# Single swaps in a minibinder against a Microbacterium helicase associated domain protein

Target, a helicase associated domain protein from Microbacterium: MHTPRKTPGSGRDRDPWWANYEKVAAHAHALGHLPRLSDGVPADIVGWAAGQRRATTLTSDQKAALAALPGWSERPRADAWEERADELRRFIATEGRAPRIRGALPGESALAHWFSRQRVAEAAGRLTTERARLLAYATRTL

Starting minibinder: HLLDPFFDFDSDERLARFSAGEKALLRAAYLADARGEPFPDDDPAYQRVYRRFMRAHARWLARRRAQ

The two are predicted to dock like this:
């Protein structure tokens, strides 16, 4: 059996973006809004959905699919934090390490400062249980 | 909940030796985090304050671990 080279129009099968989207969509349609940790939804699903609000590489099809989700047009205050946690996860998945304060990659220093502030808050008991779970999920591969 | 540990500046012992202006810089960073807004992390005034805060935080952690 031969696996052909990637062809136009088959990107969904080779792009985990759509697999994650389908998980989020199933939860969102059952809930009537985007999933949150307080709904009992796994942190990977919650974190991925929140991160899409800050994504800069979405195709028009991806934007349209997100816009169809219940509650996507609303932006609760907590989802901005969750988007940052997904940024951290993606950085670690791509680079195999935590972002560094003096790191040279685009956005690395800002993300490292953000991560440092969250660890400080967590150590002082000032990070909610839900956010601590998302942070742990984002850093699980370290 | 979005409560930032810096909302209660008067009771946070890590901040006991920080000026109101220094606390405002720290608070602005945490508020920007909560709001998903950009923050100028490379600003030298912020960097100086944050490094001092990290030392205070480390001493605070050490005291808690010794208890």
């Amino acid at each position: 059996m031969h696996t052909p080279r990637k062809t136009p129009g088959s990107g969904r099968d080779r792009d985990p973006w759509w697999a994650n989207y389908e998980k989020v969509a199933a939860h969102a349609h059952a809930l009537g809004h985007l999933p949150r940790l307080s709904d009992g939804v796994p942190a990977d699903i919650v974190g991925w959905a929140a991160g899409q609000r800050r994504a800069t590489t979405l195709t028009s099809d991806q934007k349209a699919a997100l816009a169809a989700l219940p509650g996507w047009s609303e932006r609760p205050r907590a989802d901005a934090w969750e988007e940052r946690a997904d940024e951290l996860r993606r950085f670690i998945a791509t680079e195999g390490r935590a972002p560094r304060i003096r790191g040279a990659l685009p956005g690395e220093s800002a993300l490292a400062h953000w991560f440092s502030r969250q660890r400080v808050a967590e150590a002082a008991g000032r990070l909610t249980t839900e956010r601590a779970r998302l942070l742990a999920y984002a850093t699980r591969t370290l | 909940h979005l409560l930032d540990p810096f909302f209660d500046f008067d009771s946070d012992e890590r901040l006991a030796r920080f000026s109101a202006g220094e606390k405002a810089l720290l608070r602005a960073a945490y508020l920007a985090d909560a709001r998903g807004e950009p923050f100028p992390d490379d600003d030298p005034a912020y960097q100086r304050v944050y490094r001092r805060f990290m030392r205070a935080h480390a001493r605070w952690l050490a005291r808690r671990r010794a208890q």

The starting design lay against the target helix carrying His113, Trp114, Ser116, Arg117, Gln118 and Val120. It faced this site with two helices and the loop between them. The binder had 67 residues, and every higher-numbered residue below belongs to the target.

All structures and effects on binding came from computation, not experiment. Each mutant carried one swap and was compared with the parent, meaning the best design up to that point.

## p.Asp41Phe

Predicted binding strength for p.Asp41Phe seemed far lower than for the parent. Asp41, in the binder's connecting loop, had rested against target His113 and formed a salt bridge with Arg117. The mutant could not be placed reliably on the target, perhaps because a bulky, neutral ring could not replace that charge pairing.

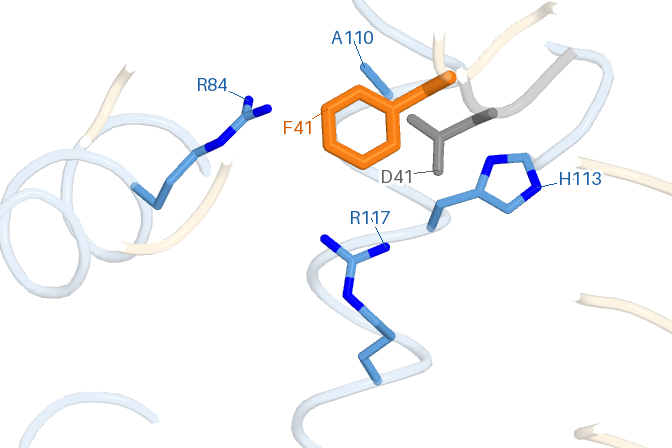
The p.Asp41Phe swap near Arg84, Ala110, His113 and Arg117, with the old side chain gray, the new one orange and target residues blue. In every panel, a dashed line is a polar contact in that particular model; only those that persist from model to model count as bonds in the text.

## p.Tyr46Gln

In the model, p.Tyr46Gln probably impaired binding severely. Tyr46, in helix 2, had hydrogen-bonded to target Arg117, and no dependable complex emerged without it. Glutamine can also form hydrogen bonds, but it may have lacked the reach and rigidity of the ring.

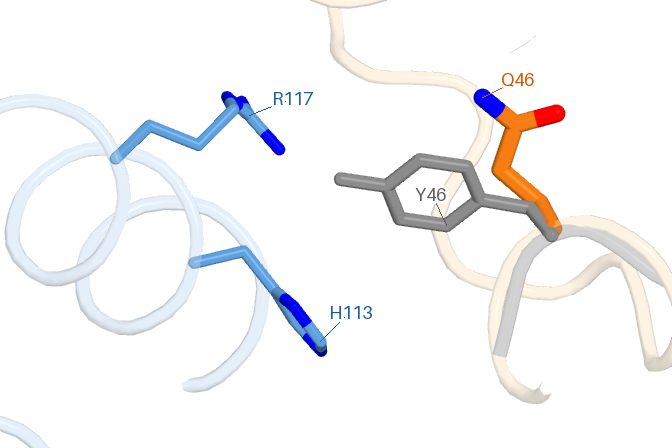
The p.Tyr46Gln mutant laid onto the parent's pose, with target His113 and Arg117.

## p.Tyr30Phe

The p.Tyr30Phe mutant was expected to bind the target far more tightly than the parent. In helix 1, Tyr30 had leaned on target Arg117 and hydrogen-bonded to its backbone. Phe30 lost that bond but lay against both Arg117 and Val120.

The binder also shifted. Asp41 gained a salt bridge to Arg84, Gly36 made a backbone-to-backbone hydrogen bond with Ala80, and Asp33 gained a backbone hydrogen bond with Arg131. Asp41 left His113, and Trp60 left Ala123 and Ala124. Removing the hydroxyl plausibly freed the binder to settle into a better position. This mutant became the parent.

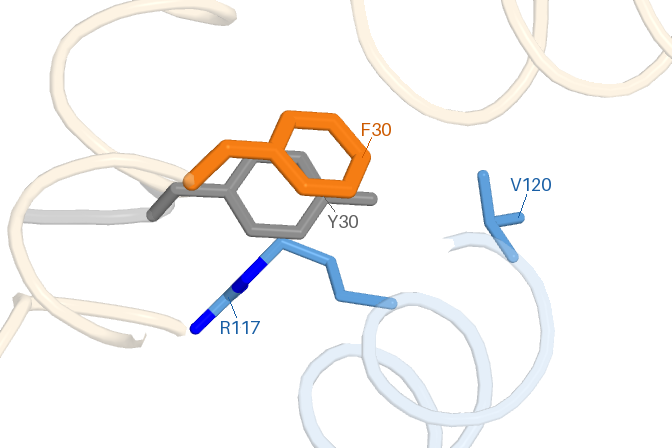
The p.Tyr30Phe swap with target Arg117 and Val120.

## p.Asp4Asn

Computed binding strength for p.Asp4Asn seemed level with the parent. Asp4, in the binder's N-terminal loop, had no consistent partner. Asn4 touched target Arg126, while binder Phe6 lost contact with Ala121 and Arg126. These changes may have offset each other, and the swap was not kept.

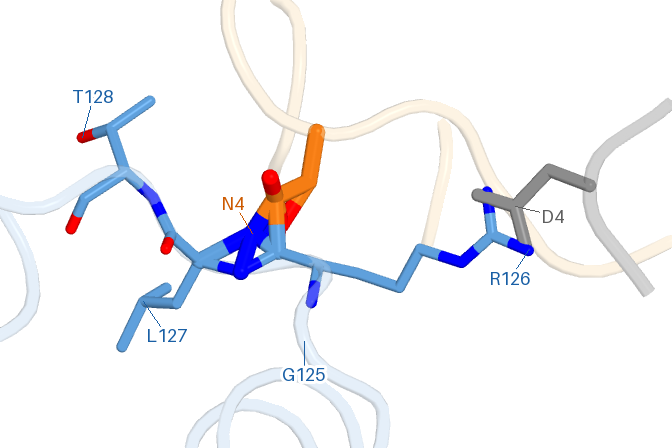
The p.Asp4Asn swap with target Gly125, Arg126, Leu127 and Thr128, the old binder laid onto the new pose.

## p.Asp33Thr

By prediction, p.Asp33Thr made little difference to binding. Asp33, in helix 1, had a salt bridge to target Arg117, a hydrogen bond to Gln118 and the backbone bond with Arg131. Thr33 hydrogen-bonded to both Arg117 and Gln118 and nestled against the latter.

The binder moved, losing the Gly36 bond to Ala80, while Ala29 gained a backbone hydrogen bond with Arg117 and Asp41 met Trp114. A neutral side chain could apparently substitute for the charge here, but the parent stayed.

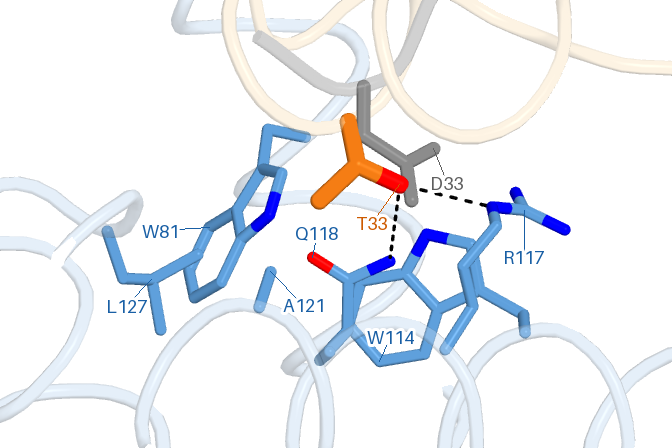
The p.Asp33Thr swap near target Trp81, Trp114, Arg117 and Gln118.

## p.Asp33Ser

The p.Asp33Ser mutant was expected to bind more weakly than the parent. Ser33 hydrogen-bonded to target Arg117 and made a backbone bond with Trp114, but missed Gln118. The binder shifted and, despite some new contacts, lost the links from Gly36 to Ala80, Asp41 to Arg84 and Gln47 to His113. Without threonine's methyl group, serine may have been too small to engage Arg117 and Gln118 together.

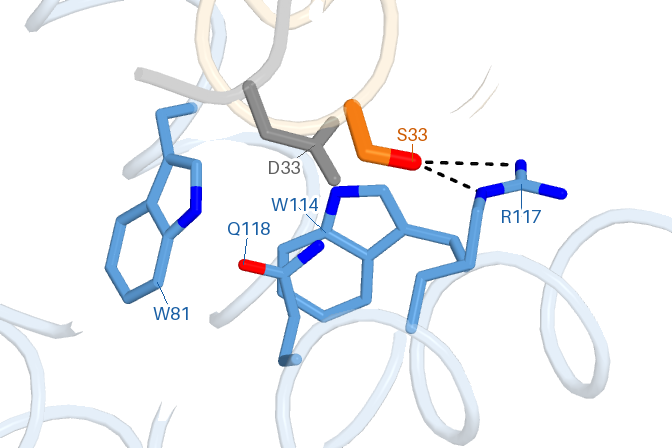
The p.Asp33Ser swap with target Trp81, Trp114, Arg117 and Gln118.

## p.Tyr46Asp

Modelled binding strength for p.Tyr46Asp seemed far below the parent's. Tyrosine's hydrogen bond to target Arg117 gave way to a complex too uncertain to interpret. Aspartate offered a complementary charge yet fared as glutamine had, suggesting that this position needed tyrosine's length or bulk.

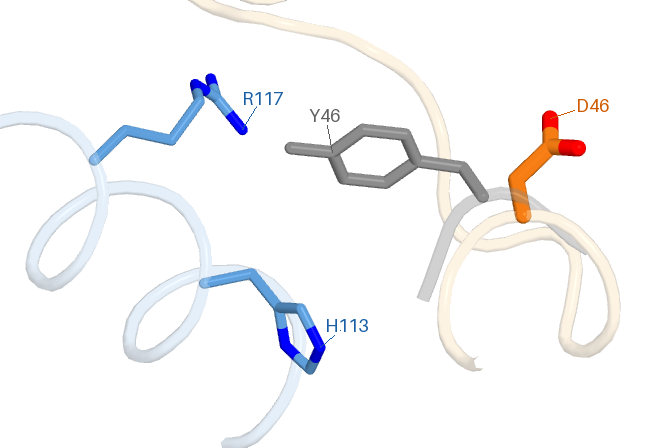
The p.Tyr46Asp mutant laid onto the parent's pose, with target His113 and Arg117.

## p.Arg51Tyr

The p.Arg51Tyr swap probably cut predicted binding sharply. Arg51, in helix 2, had lain against Ile101 in a target loop, close to the like-charged Arg102. Tyrosine removed that possible repulsion, but the binder adopted a different pose in which Tyr51 had no lasting partner. Arginine's long, flexible chain may have suited Ile101 well enough to outweigh its charge.

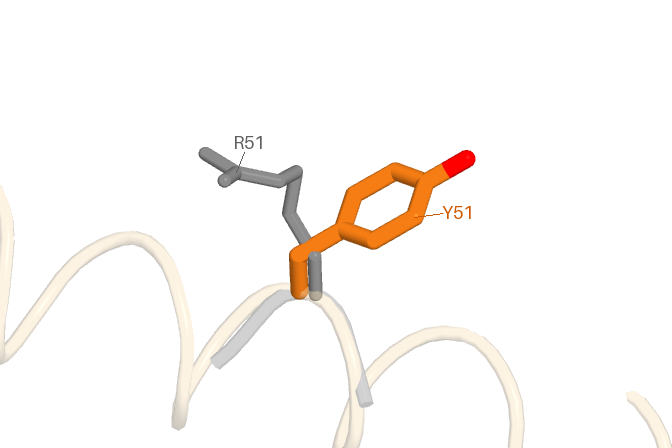
The p.Arg51Tyr swap, the old binder laid onto the new pose, with no target residue close enough to draw.

## p.Ala29Lys

Compared with the parent, p.Ala29Lys was expected to bind far more weakly. Ala29, in helix 1, had sat against target Arg117, and the mutant found no credible pose. A long, positive side chain could have both crowded and repelled that arginine.

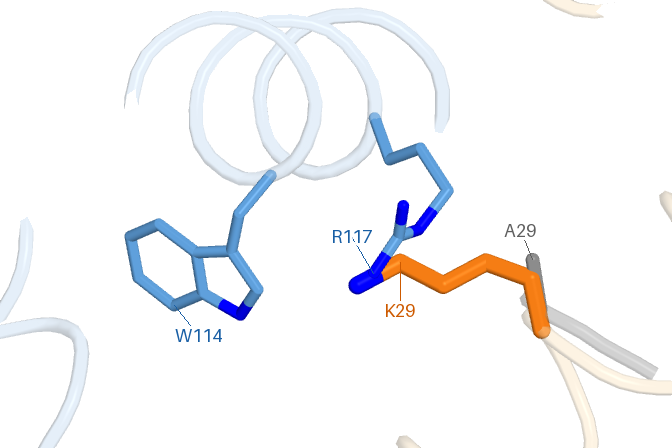
The p.Ala29Lys mutant laid onto the parent's pose, with target Trp114 and Arg117.

## p.Gly36Glu

Predicted binding strength for p.Gly36Glu seemed lower than for the parent. Glu36, in the connecting loop, formed a salt bridge with target Arg131, and binder Tyr46 gained contact with His113. However, glycine's backbone bond to Ala80 disappeared. The loop may have relied on glycine's flexibility to approach the target closely.

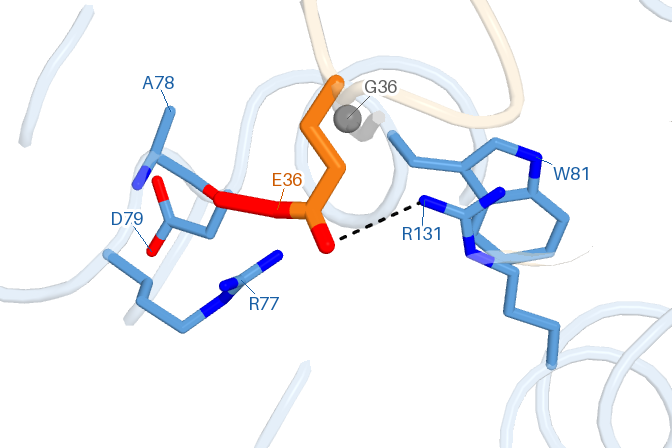
The p.Gly36Glu swap with target Arg77, Ala78, Asp79, Trp81 and Arg131.

## p.Gln47Asn

In the model, p.Gln47Asn probably impaired binding. Gln47, in helix 2, had hydrogen-bonded to target Ser109 while resting on His113. Asn47 stayed against His113 and bonded to it instead, and binder Phe6 lost Ala121 and Arg126. One methylene shorter, asparagine apparently could not reach Ser109.

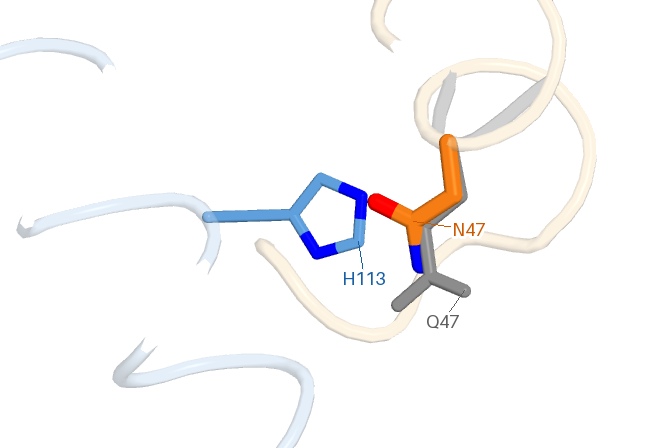
The p.Gln47Asn swap with target His113, the old binder laid onto the new pose.

## p.Asp33Gly

The p.Asp33Gly mutant was expected to bind much more weakly than the parent, and its placement was uncertain. Glycine left no side chain for target Arg117 or Gln118 and may also have loosened helix 1. The decline from threonine through serine to glycine suggested that this position needed some bulk as well as polarity.

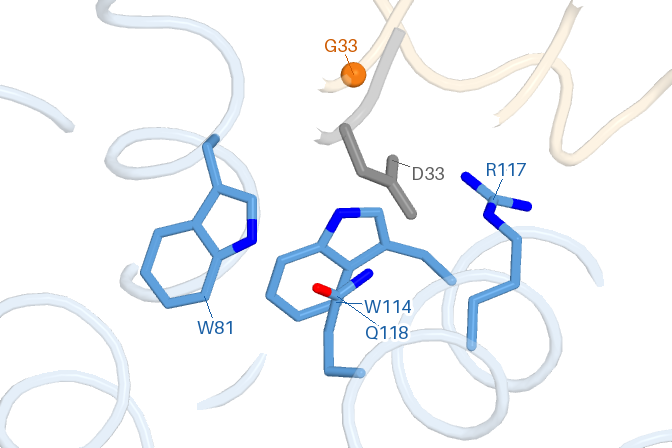
The p.Asp33Gly mutant laid onto the parent's pose, with target Trp81, Trp114, Arg117 and Gln118.

## p.Ala34Glu

Computed binding strength for p.Ala34Glu seemed higher than for the parent. Ala34, in helix 1, had only grazed target Arg131. Glu34 formed a salt bridge with Arg126 and a backbone hydrogen bond with Arg131. Elsewhere, binder Met54 moved from Val120 to Ile101, and Phe6 left Ala121. The gain likely came from putting an acid within reach of an arginine at a little-used position. This mutant became the parent, carrying both Phe30 and Glu34.

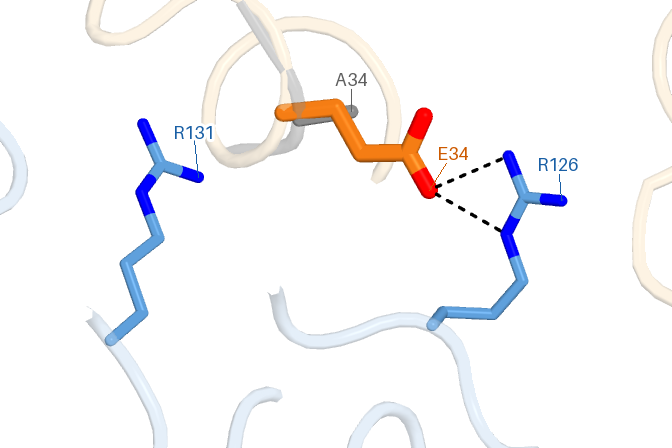
The p.Ala34Glu swap with target Arg126 and Arg131, the old binder laid onto the new pose.

## p.Tyr50His

The p.Tyr50His swap probably left predicted binding about the same. Tyr50, in helix 2, had covered target His113, Ser116 and Arg117, hydrogen-bonding to Ser116 and to the backbones of Ser116 and Arg117. His50 kept the packing on His113 and Ser116 and a bond to Ser116, while contacts elsewhere were both gained and lost. A smaller polar ring appeared sufficient, but the swap was not kept.

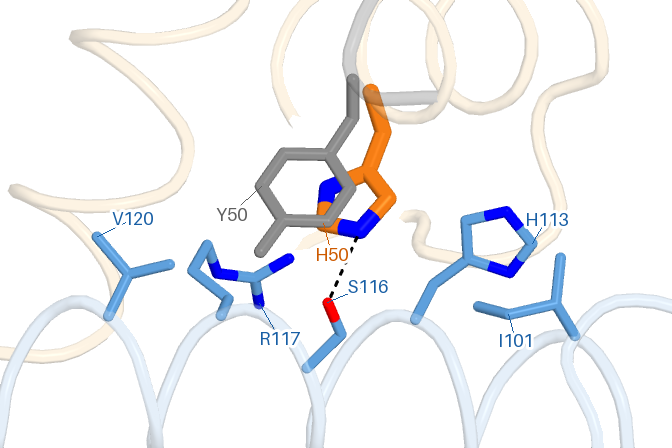
The p.Tyr50His swap with target Ile101, His113, Ser116, Arg117 and Val120.

## p.Phe30Gln

The p.Phe30Gln mutant was expected to bind about as tightly as the parent. Gln30 gave up the ring's contacts with target Arg117 and Val120 and merely brushed Arg126. Binder Asp33 settled against Trp81 and Arg117, and Met54 returned from Ile101 to Val120, though Glu34 lost its bond with Arg131. The earlier gain at position 30 may therefore have owed more to losing tyrosine than to phenylalanine's packing. Phe30 stayed.

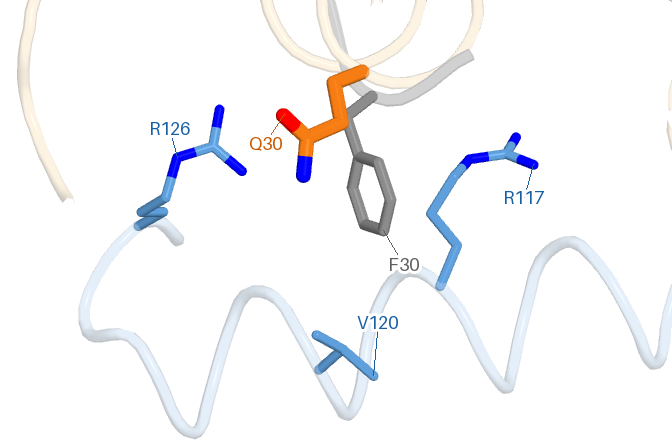
The p.Phe30Gln swap with target Arg117, Val120 and Arg126.

## p.Asp10Gly

Modelled binding strength for p.Asp10Gly seemed level with the parent. Neither residue at this binder loop position kept in contact with the target, which likely explained the indifference. The parent was retained.

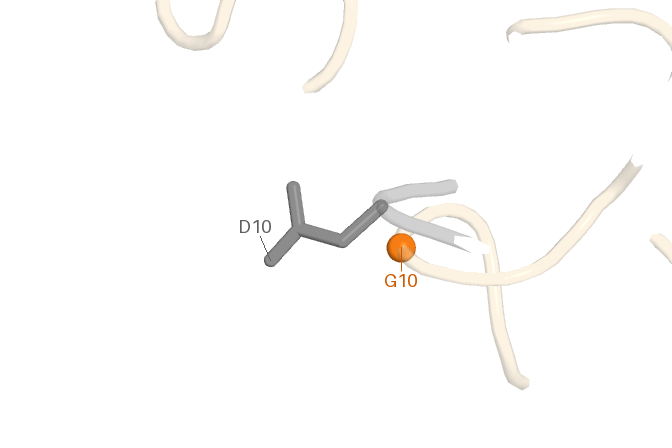
The p.Asp10Gly swap, with no target residue close enough to draw.

## p.Ala58Gly

By prediction, p.Ala58Gly made little difference to binding. Neither residue at this helix 2 position engaged the target consistently. Binder Arg51 lost contact with Arg102 and Met54 with Ile101, at no evident cost. The swap was not kept.

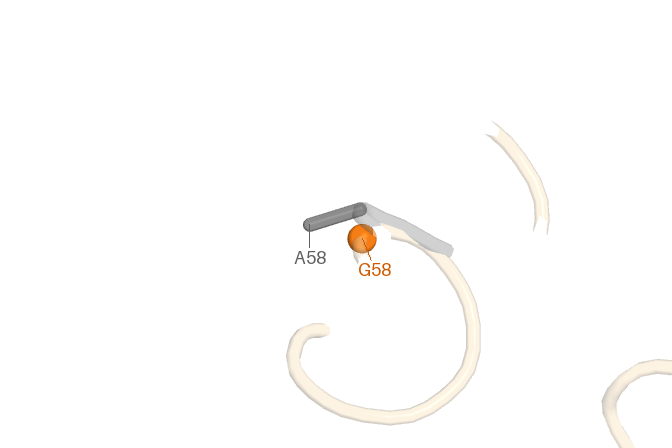
The p.Ala58Gly swap, with no target residue close enough to draw.

## The resulting design

The best design combined p.Tyr30Phe and p.Ala34Glu. It was predicted to bind far better than the start, with a confidently modelled interface.

Final sequence: HLLDPFFDFDSDERLARFSAGEKALLRAAFLADERGEPFPDDDPAYQRVYRRFMRAHARWLARRRAQ

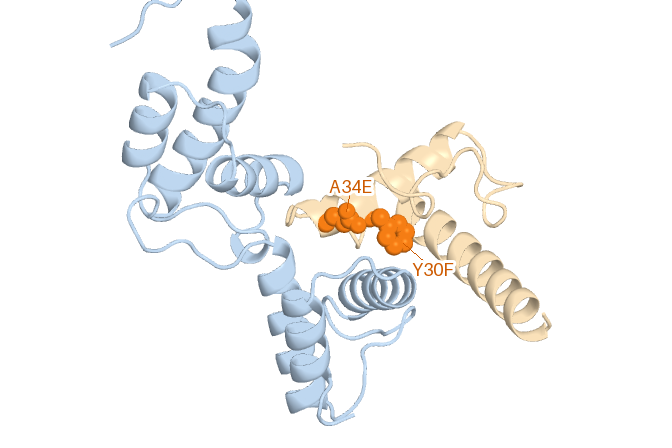
The final complex, with the target pale blue, the binder pale orange and the side chains that differ from the start as orange spheres.

## What the predictions favored

The predictions favored a binder built around target Arg117. That meant a small Ala29 beside it, Tyr46 to hydrogen-bond with it, and aspartate or threonine at position 33 to engage both it and Gln118. Acids suited this arginine-rich surface at particular places: Asp41 paired with Arg84 and Arg117, and Glu34 with Arg126.

The models also favored flexible Gly36 by target Ala80, Gln47 long enough to reach Ser109, a polar ring at position 50 over His113 and Ser116, and Arg51 against Ile101. Position 30 preferred phenylalanine to tyrosine and later accepted glutamine. Positions 4, 10 and 58 tolerated the swaps tried.

The changes to avoid were lysine at 29, serine or glycine at 33, phenylalanine at 41, shorter side chains at 46 or 47, and tyrosine at 51. Glutamate at 36 was also disfavored, so a new salt bridge alone did not guarantee better predicted binding.